Interviewer: The target is a bacterial glycosyltransferase 2-like domain-containing protein: MTRLSIITAVHNQLEMNRWFVEHLQRCTRLPSELIIIDNASTDGSAEFFESVGAKVIRNAQNFSYPYTQNQGIAAAQGDWLAFLNNDIVVPPAWDSRLIANAELHGLDALTVCGIERIETPEATHALRRRWKRASLPVRFFGAKQPWLGLSHRWMYGDWERFCRERAEQFEGLVIEGYVGNSVLMNRRAIDRIGLWDERIQAADADLFLRAKKRAVEVGDIRPLHIALDVFVHHYIRVTLRSRPPAFADATRLIPIDRKWSAAELARLSADAS

The starting minibinder is: MRAEEFFEMWMRQFIKFAREYLRDDDDDDDSEDEEEDERFLREHLKDFREVMEEMYGFDDDEEDLDDFF

Backbone model:
């Protein structure tokens, strides 16, 4: 019985997609389905995902993040929905640990931690400086598995040991906030705050604000939290490829500050340190 | 071009790229970072060479990587 639906949008990046799946298959513990929204890849990515058993939805053009994630929701059968970037490496038991955190803290939506944000700003800064150095092979040679692997090894050494040590140190600890490369929600969250807003490409920020607003004004959901014991590596901006195609739905997109006033952004984001 | 010359060319290009990329930081203090960056590169260059040799079929002979710095 499928417990988890993993939803990922892709546009090309075949070698990164192989790296992503390699760790996903090794590290996922729950009965799960992989749903891929293929945004008009031309490098064999859609065929690759089909070959590893994913449900692939092929778009003829490149669509925005919230649009593609809602396509994934419509196809999903799991009780839990994980919205994962394709340019990440997940740790062992990421899925069961996230769900354990959700149950422990009464959360309906939460995220991982990673180089975008861990326990303190100082620790986050140090980790980002290390990634700047560790990413050199991938930045110079491109996102091919030997270079993806080398950069990952330069960053963490023994990845499984790194993950185990973090999981032990931060077991069950959460902080209010979000890291958008990996978001976990249950269906109750969707019932309370709705689907991804297809007007907002900054979808992780919008989701946080919607959940926070609902928490403050109604109180039937908690704000998004970061699970400090689930560290995901995100290959932030390491490809040297050309500019991505414009979104086919670009005319429907609005800046997040057209939806949320500066005062609302400040008020609702104040506790997400 | 011989494999050895090809490897040497790539190593020099990589080091040049690394120095430029690491210096192109929005942060403040480049001088302290630069020394730390150079040490990082020296400590990890052997791993980088091993991947290059595997990918491009260079025969591994002991070569003084310090010559690139």
């Amino acid at each position: 019985m499928t417990r988890l639906s993993i939803i990922t949008a892709v546009h090309n990046q075949l070698e990164m997609n192989r790296w992503f799946v390699e760790h996903l298959q090794r590290c996922t513990r729950l009965p799960s389905e992989l749903i891929i929204i293929d945004n008009a890849s031309t490098d064999g990515s859609a065929e690759f995902f089909e070959s590893v058993g994913a449900k692939v939805i092929r778009n003829a053009q490149n669509f925005s993040y919230p649009y593609t994630q809602n396509q994934g929701i419509a196809a999903a059968q799991g009780d839990w929905l994980a919205f994962l970037n394709n340019d990440i490496v997940v740790p062992p038991a990421w899925d069961s640990r996230l769900i354990a955190n959700a149950e422990l803290h009464g959360l309906d939506a939460l995220t991982v931690c990673g180089i975008e944000r861990i326990e303190t700003p100082e620790a986050t800064h140090a980790l980002r400086r290390r990634w700047k150095r560790a990413s050199l092979p991938v930045r110079f040679f491109g996102a091919k598995q030997p270079w993806l692997g080398l950069s990952h090894r330069w960053m963490y050494g023994d990845w499984e040991r790194f993950c185990r040590e973090r999981a032990e140190q931060f077991e069950g600890l959460v902080i209010e906030g979000y890291v958008g490369n990996s978001v976990l929600m249950n269906r109750r969250a969707i019932d309370r705050i709705g689907l991804w807003d297809e007007r907002i490409q900054a979808a992780d920020a919008d989701l946080f604000l919607r959940a926070k607003k609902r928490a403050v004004e109604v109180g039937d959901i908690r704000p998004l939290h970061i699970a400090l014991d689930v560290f995901v590596h995100h290959y932030i901006r390491v490809t040297l490829r050309s500019r991505p195609p414009a979104f086919a739905d670009a005319t429907r997109l609005i800046p997040i500050d057209r939806k949320w006033s500066a005062a609302e952004l400040a008020r609702l984001s104040a506790d997400a340190s | 071009m011989r494999a050895e010359e090809f490897f040497e060319m790539w190593m020099r290009q990589f080091i040049k790229f690394a120095r430029e990329y690491l210096r192109d930081d929005d942060d403040d203090d480049d001088s302290e970072d630069e020394e730390e960056d150079e040490r990082f590169l020296r400590e990890h260059l052997k791993d980088f060479r091993e991947v290059m040799e595997e990918m491009y079929g260079f025969d591994d002979d002991e070569e003084d990587l310090d010559d690139f710095f």

Designer: Every structure and binding verdict here comes from prediction, not measurement.

Interviewer: What happens with aspartate 29 to glycine and aspartate 47 to glutamate?

Designer: The binder's Asp29, in the loop, has no lasting contact, and Asp47, on helix 2, only grazes the target's Leu150 and Trp154. The mutant is expected to enhance affinity and becomes the current lead. Glu47 rests against Leu150, hydrogen-bonds to Trp154 and forms a salt bridge with the target's Arg153. Its extra methylene probably supplies the reach, though Gly29, still without contacts, may contribute.

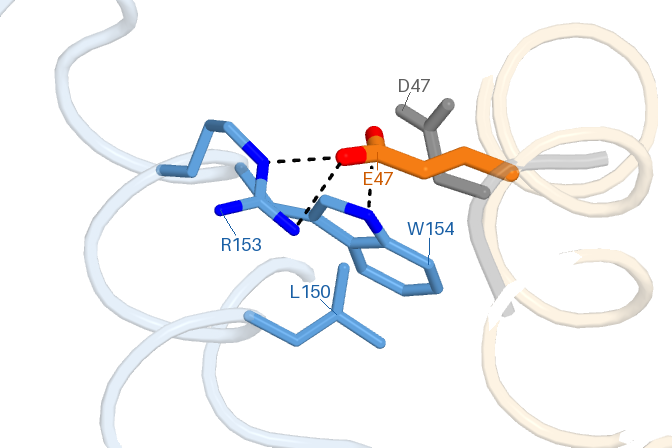
Aspartate 47 to glutamate, with the old side chain gray, the new one orange and the target's Leu150, Arg153 and Trp154 blue. Dashes in these pictures mark polar contacts in a single prediction; the text counts only contacts that most of the models share.

Interviewer: And phenylalanine 6 to arginine with aspartate 30 to proline?

Designer: Neither old residue has a steady partner on the target. The modelled interaction gets stronger, so both mutations carry forward. Arg6 stays free, but Pro30's backbone hydrogen-bonds to the target's Arg129, and the binder's Asp26 and Asp28 pair with target Lys132 and Arg128. Proline may stiffen the acidic loop in a shape that suits this basic patch.

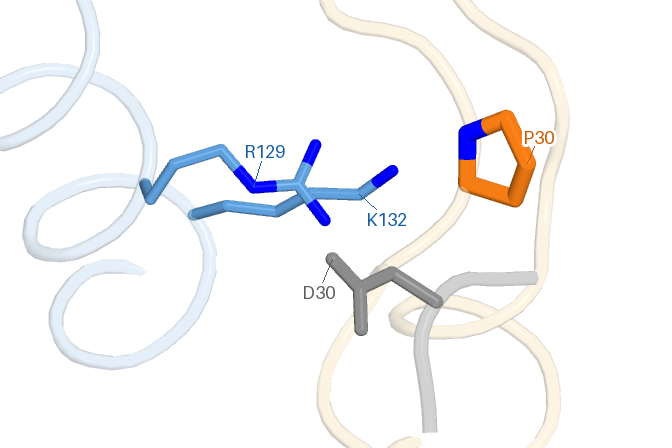
Aspartate 30 to proline near target Arg129 and Lys132, with the old binder overlaid on the new pose.

Interviewer: What about glutamate 32 to arginine and tyrosine 56 to arginine?

Designer: Glu32 brushes the target's His125 and Arg129, and Tyr56 brushes its Trp147. Predicted affinity is essentially unchanged, and the current lead stays. Neither arginine finds a partner. The binder's Asp26 and Asp28 lose their salt bridges, suggesting those pairings are dispensable.

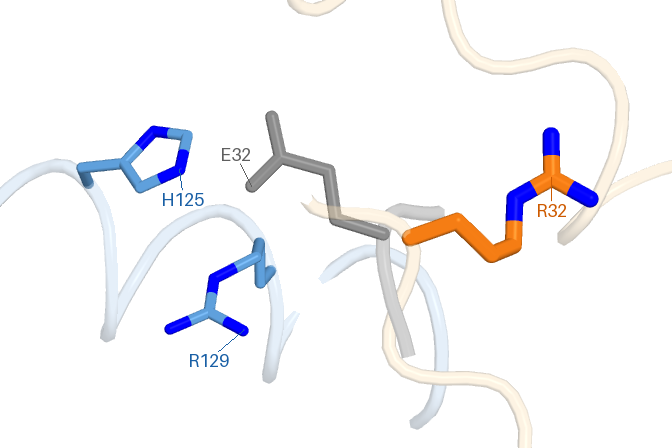
Glutamate 32 to arginine beside target His125 and Arg129.

Interviewer: How about leucine 22 to aspartate with proline 30 to methionine?

Designer: Leu22, ending helix 1, lies against the target's Lys132 and Arg133, while Pro30 has its backbone bond to Arg129. This mutant scores far below the current lead. No reliable binding arrangement emerges, so new contacts cannot be read. Losing a hydrophobic anchor, loosening the loop, or both could be responsible.

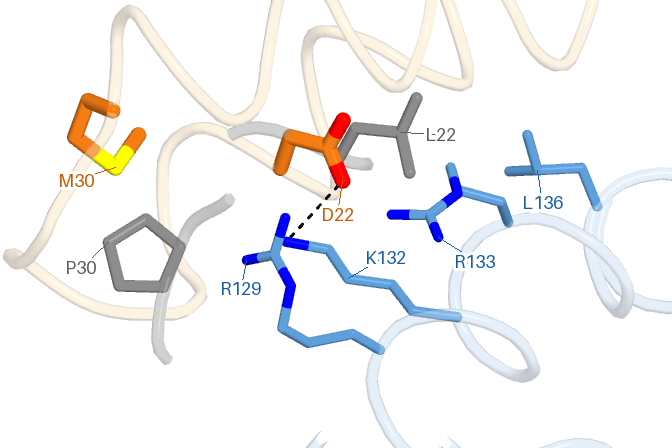
Leucine 22 to aspartate and proline 30 to methionine, with target Arg129, Lys132, Arg133 and Leu136.

Interviewer: Take phenylalanine 48 to tyrosine with tyrosine 56 to tryptophan.

Designer: Phe48 nestles among the target's Phe141, Trp147 and Trp154, and Tyr56 skims Trp147. The result is a predicted loss. Tyr48 keeps those partners and adds the target's Leu150, while Trp56 holds nothing. The contacts don't explain the drop, though burying a hydroxyl among nonpolar groups could be costly.

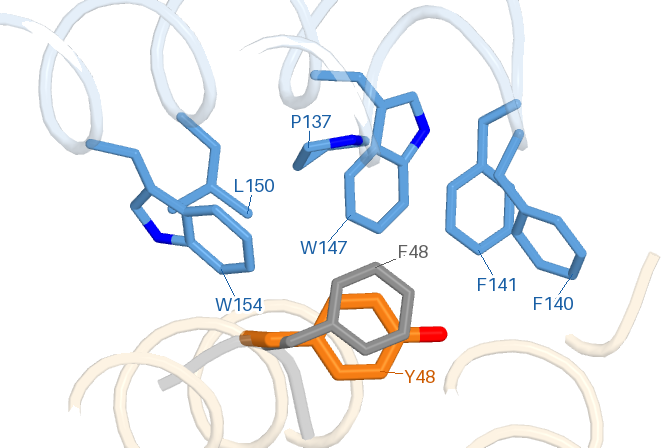
Phenylalanine 48 to tyrosine among target residues including Phe141, Trp147, Leu150 and Trp154.

Interviewer: And aspartate 37 to leucine with phenylalanine 48 to histidine?

Designer: Asp37 forms a salt bridge with the target's Arg133, and Phe48 occupies that aromatic cluster. The modelled interaction gets much weaker. The binder shifts, Leu37 has no partner, and His48 exchanges target Phe141 and Trp154 for Pro146 and Leu150, keeping Trp147. Both the missing charge and the more polar ring are plausible causes.

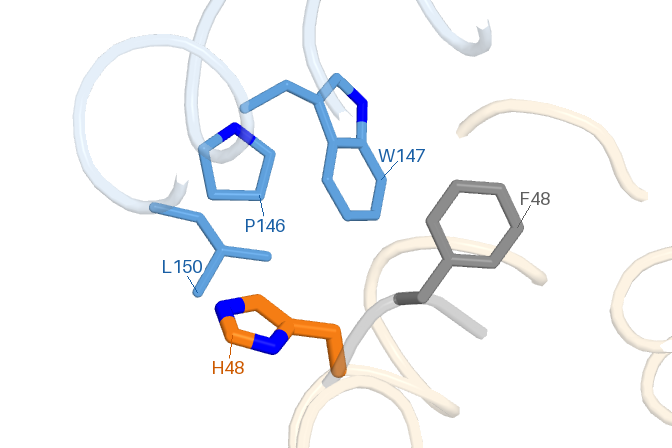
Phenylalanine 48 to histidine near target Pro146, Trp147 and Leu150, with the old binder overlaid on the new pose.

Interviewer: What about aspartate 26 to phenylalanine, phenylalanine 40 to leucine and leucine 41 to tyrosine?

Designer: Asp26 pairs with the target's Lys132, Phe40 spans its Arg133 and Trp154, and Leu41 grazes its Leu136. Together they are expected to reduce affinity sharply. Phe26 makes no steady contact, Tyr41 remains marginal, and Leu40 retains only Arg133. Leucine may be too small to reach the tryptophan, but the binder's loop also loses bonds, so the cause is uncertain.

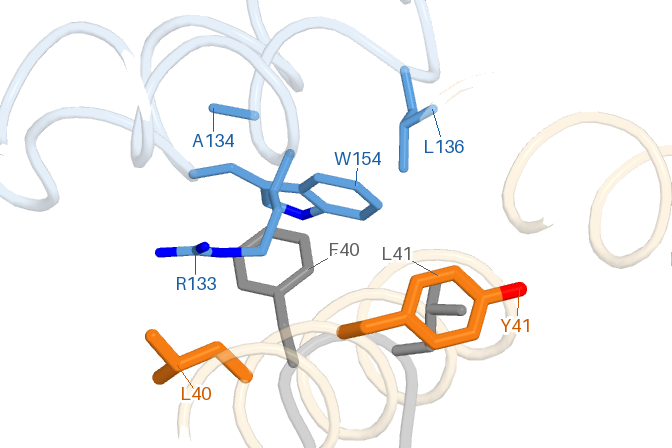
Phenylalanine 40 to leucine and leucine 41 to tyrosine, with target Arg133, Ala134, Leu136 and Trp154.

Interviewer: Suppose it's aspartate 24 to valine and leucine 41 to phenylalanine.

Designer: Asp24 bonds through its backbone to the target's Lys132, and Leu41 hardly reaches Leu136. The mutant scores below the current lead. Val24 keeps the bond and Phe41 sits more firmly against Leu136, so contacts offer no explanation. Removing negative charge near a basic surface may matter.

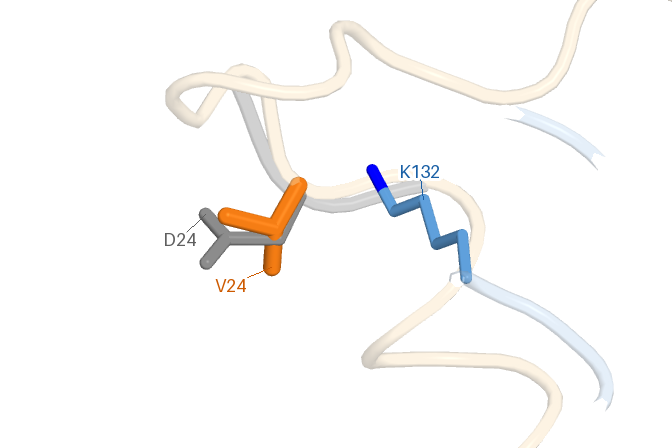
Aspartate 24 to valine beside target Lys132.

Interviewer: How do glutamine 13 to arginine and glutamate 47 to phenylalanine fare?

Designer: Gln13 lightly touches the target's Phe140, while Glu47 engages its Leu150, Arg153 and Trp154. Predicted affinity falls. Arg13 leans on Phe140, and Phe47 lies against Arg153 and Trp154, but the salt bridge and hydrogen bond are gone. A ring seems a poor substitute for that carboxylate.

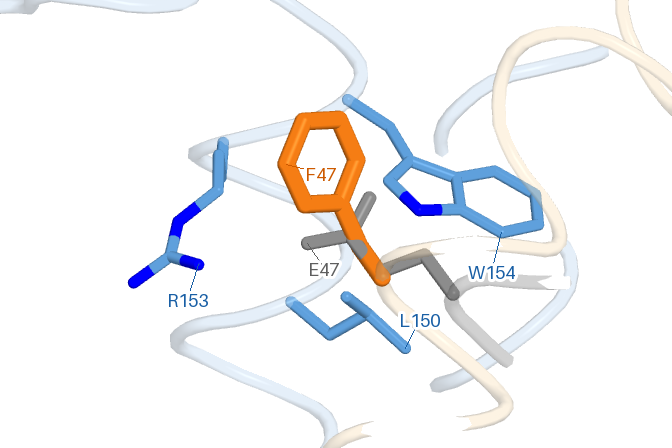
Glutamate 47 to phenylalanine, with target Leu150, Arg153 and Trp154.

Interviewer: And aspartate 26 to asparagine with aspartate 28 to glutamate?

Designer: Asp26 pairs with the target's Lys132. Asp28 pairs with its Arg128 and makes a backbone bond to Arg129. This is a predicted gain, and the mutant becomes the current lead. Asn26 only skims Lys132, while Glu28 keeps the backbone bond and trades its salt bridge for packing against Lys132. The binder's Leu22 and Glu32 also gain contacts, so the loop may simply sit better.

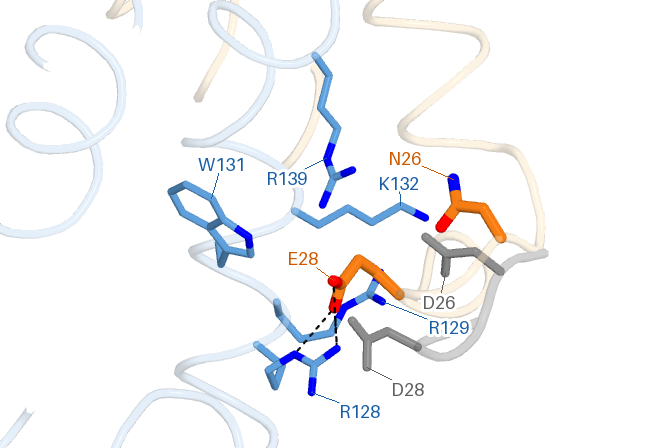
Aspartate 28 to glutamate and aspartate 26 to asparagine, near target Arg128, Arg129, Lys132 and Arg139.

Interviewer: What if glutamates 28, 32 and 36 all go to aspartate?

Designer: Glu28 touches the target's Arg129 and Lys132, Glu32 its His125 and Arg129, and Glu36 its Arg133. The modelled interaction weakens. Asp28 and Asp32 pick up salt bridges to Arg128 and Arg133 respectively, but the bond to His125 and the backbone bond from position 28 disappear, and Asp36 scarcely reaches Arg133. With charge unchanged, side-chain length appears to matter.

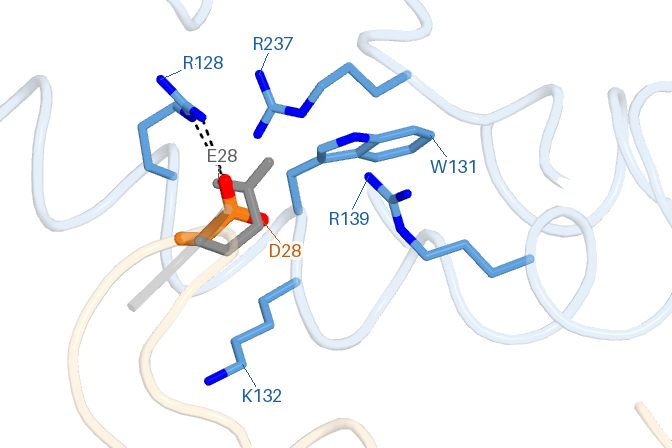
Glutamate 28 to aspartate, with target Arg128, Trp131, Lys132, Arg139 and Arg237.

Interviewer: Consider phenylalanine 17 to tyrosine, leucine 22 to lysine and phenylalanine 69 to aspartate.

Designer: Phe17 sits against the target's Leu136, Arg139 and Phe140, Leu22 against its Lys132, Arg133 and Leu136, and the terminal Phe69 against its Phe141. A large loss is predicted. Tyr17 lets go of Arg139, and Lys22 and Asp69 lose their contacts entirely. Both charges introduced at 22 accompany steep drops, suggesting it needs a hydrophobic side chain, though neither comes alone.

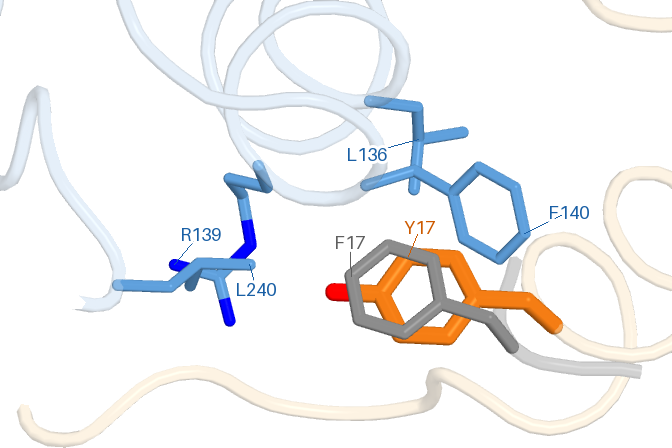
Phenylalanine 17 to tyrosine beside target Leu136, Arg139, Phe140 and Leu240.

Interviewer: And phenylalanine 17 to isoleucine with glutamate 47 to arginine?

Designer: Phe17 has those same partners, and Glu47 bonds to the target's Arg153 and Trp154. The mutant scores well below the current lead. Ile17 retains only target Phe140, and Arg47 holds nothing. Isoleucine probably covers too little surface, while arginine would face a like charge in Arg153.

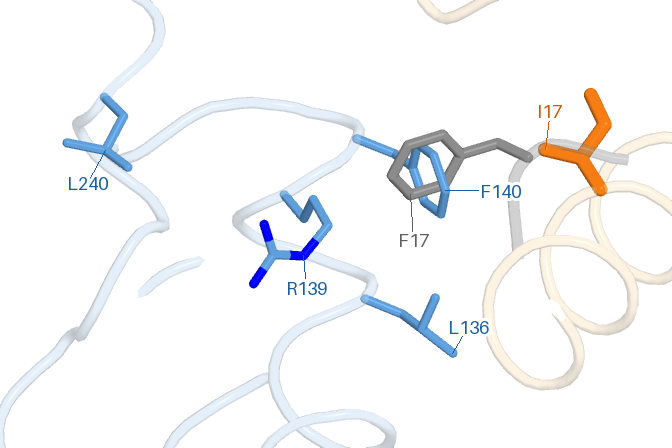
Phenylalanine 17 to isoleucine, with target Leu136, Arg139, Phe140 and Leu240.

Interviewer: What about glutamate 28 to aspartate with aspartate 37 to arginine?

Designer: Glu28 contacts the target's Arg129 and Lys132, and Asp37 pairs with its Arg133. These mutations are expected to reduce affinity greatly. The binder repositions, leaving both new residues without steady partners. Repulsion from Arg133 is plausible, and the leucine mutant at 37 also shifts, hinting that this salt bridge helps locate helix 2.

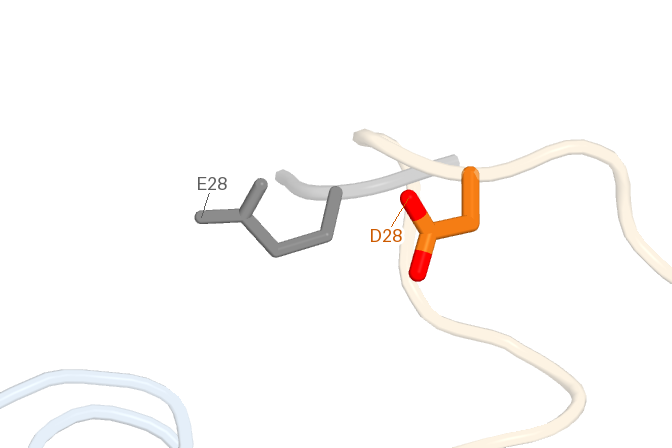
Glutamate 28 to aspartate, with the old binder overlaid on the new pose and no target residue near enough to draw.

Interviewer: How about phenylalanine 40 to leucine with methionine 55 to tyrosine?

Designer: Phe40 spans the target's Arg133 and Trp154, and Met55 rests on its Pro146. The modelled interaction becomes far weaker. Tyr55 adds target Trp147, but Leu40 again misses Trp154, and the binder's Leu22 and Glu28 lose contacts. The recurring drop suggests position 40 needs its ring, without proving it.

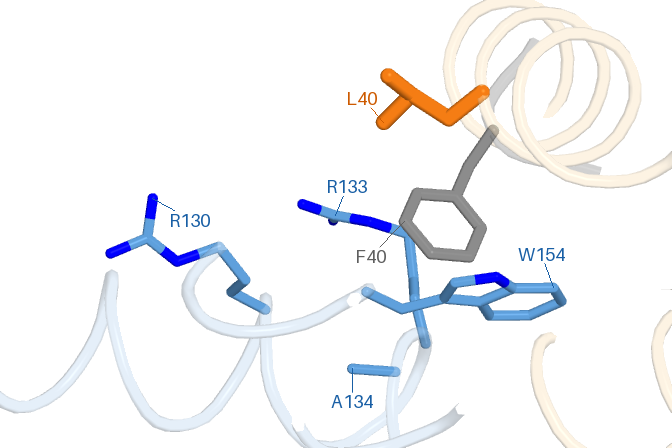
Phenylalanine 40 to leucine, with target Arg130, Arg133, Ala134 and Trp154.

Interviewer: And phenylalanine 17 to tyrosine with histidine 44 to valine?

Designer: Phe17 meets the target's Leu136, Arg139 and Phe140, and His44 lies against its Trp154. Predicted affinity drops steeply. Both replacements keep those partners, so their own contacts don't explain it. The binder's Val51 loses target Trp147 and Leu150, perhaps because helix 2 sits differently.

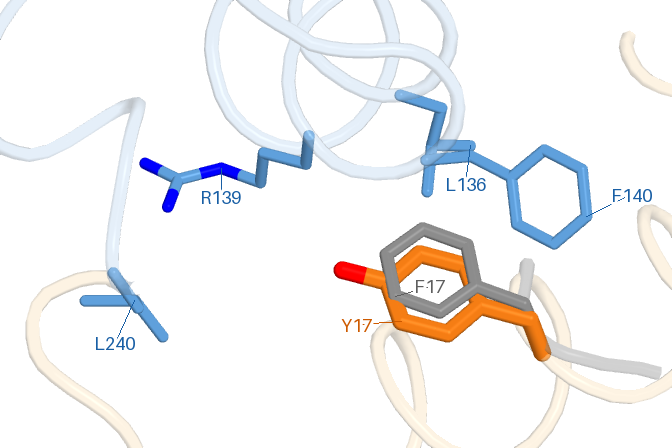
Phenylalanine 17 to tyrosine near target Leu136, Arg139, Phe140 and Leu240.

Interviewer: What of tryptophan 10 to threonine, methionine 52 to leucine and methionine 55 to glutamine?

Designer: Trp10 grazes the target's Phe140, Met52 contacts its Phe141 and Trp147, and Met55 its Pro146. The mutant scores above the current lead and replaces it. Thr10 meets Phe141, Leu52 keeps both partners, and Gln55 covers Pro146 and Trp147. The binder's Phe14 also reaches target Trp154. Less bulk may let the helices settle more snugly, but no single mutation can take the credit.

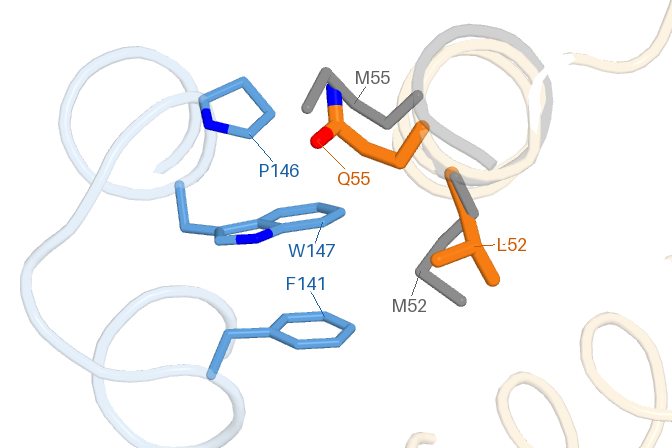
Methionine 52 to leucine and methionine 55 to glutamine, with target Phe141, Pro146 and Trp147.

Interviewer: Which design is best overall?

Designer: That one, with a confidently modelled interface and predicted affinity far above the start. It carries Arg6, Thr10, Asn26, Glu28, Gly29, Pro30, Glu47, Leu52 and Gln55.

Its sequence is: MRAEERFEMTMRQFIKFAREYLRDDNDEGPSEDEEEDERFLREHLKEFREVLEEQYGFDDDEEDLDDFF

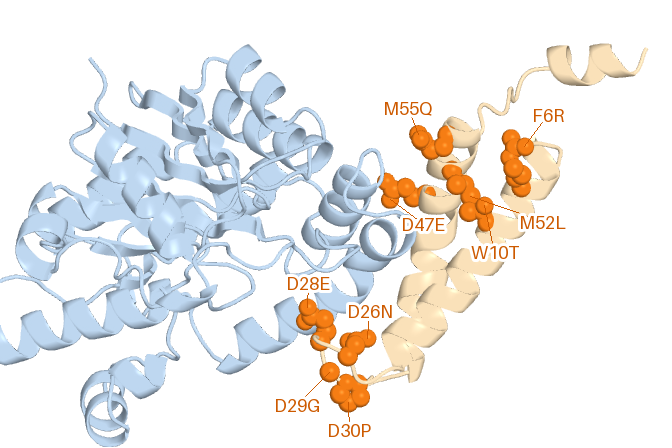
The final complex, target pale blue and binder pale orange, with side chains that differ from the start as orange spheres.

Interviewer: So what does this target want from a binder?

Designer: The predictions favor two helices with nonpolar faces, joined by an acidic loop. On the binder's helix 1, Phe14, Phe17, Tyr21 and Leu22 cover the target's surface around Leu136 and Phe140. On helix 2, Phe40, His44 and Phe48 surround target Trp154, while Val51, Leu52 and Gln55 cover Trp147.

They also favor well-placed acids: binder Asp37 for target Arg133, the longer Glu47 for Arg153, and Glu28, in a loop containing Gly29 and Pro30, for the basic stretch from Arg128 to Lys132.

Since the mutations come in groups, the warnings are inferences. On the binder, avoid charge at 22, losing the acids at 37 and 47, shortening the interface glutamates, and replacing phenylalanine at 17, 40 or 48, even with a similar residue.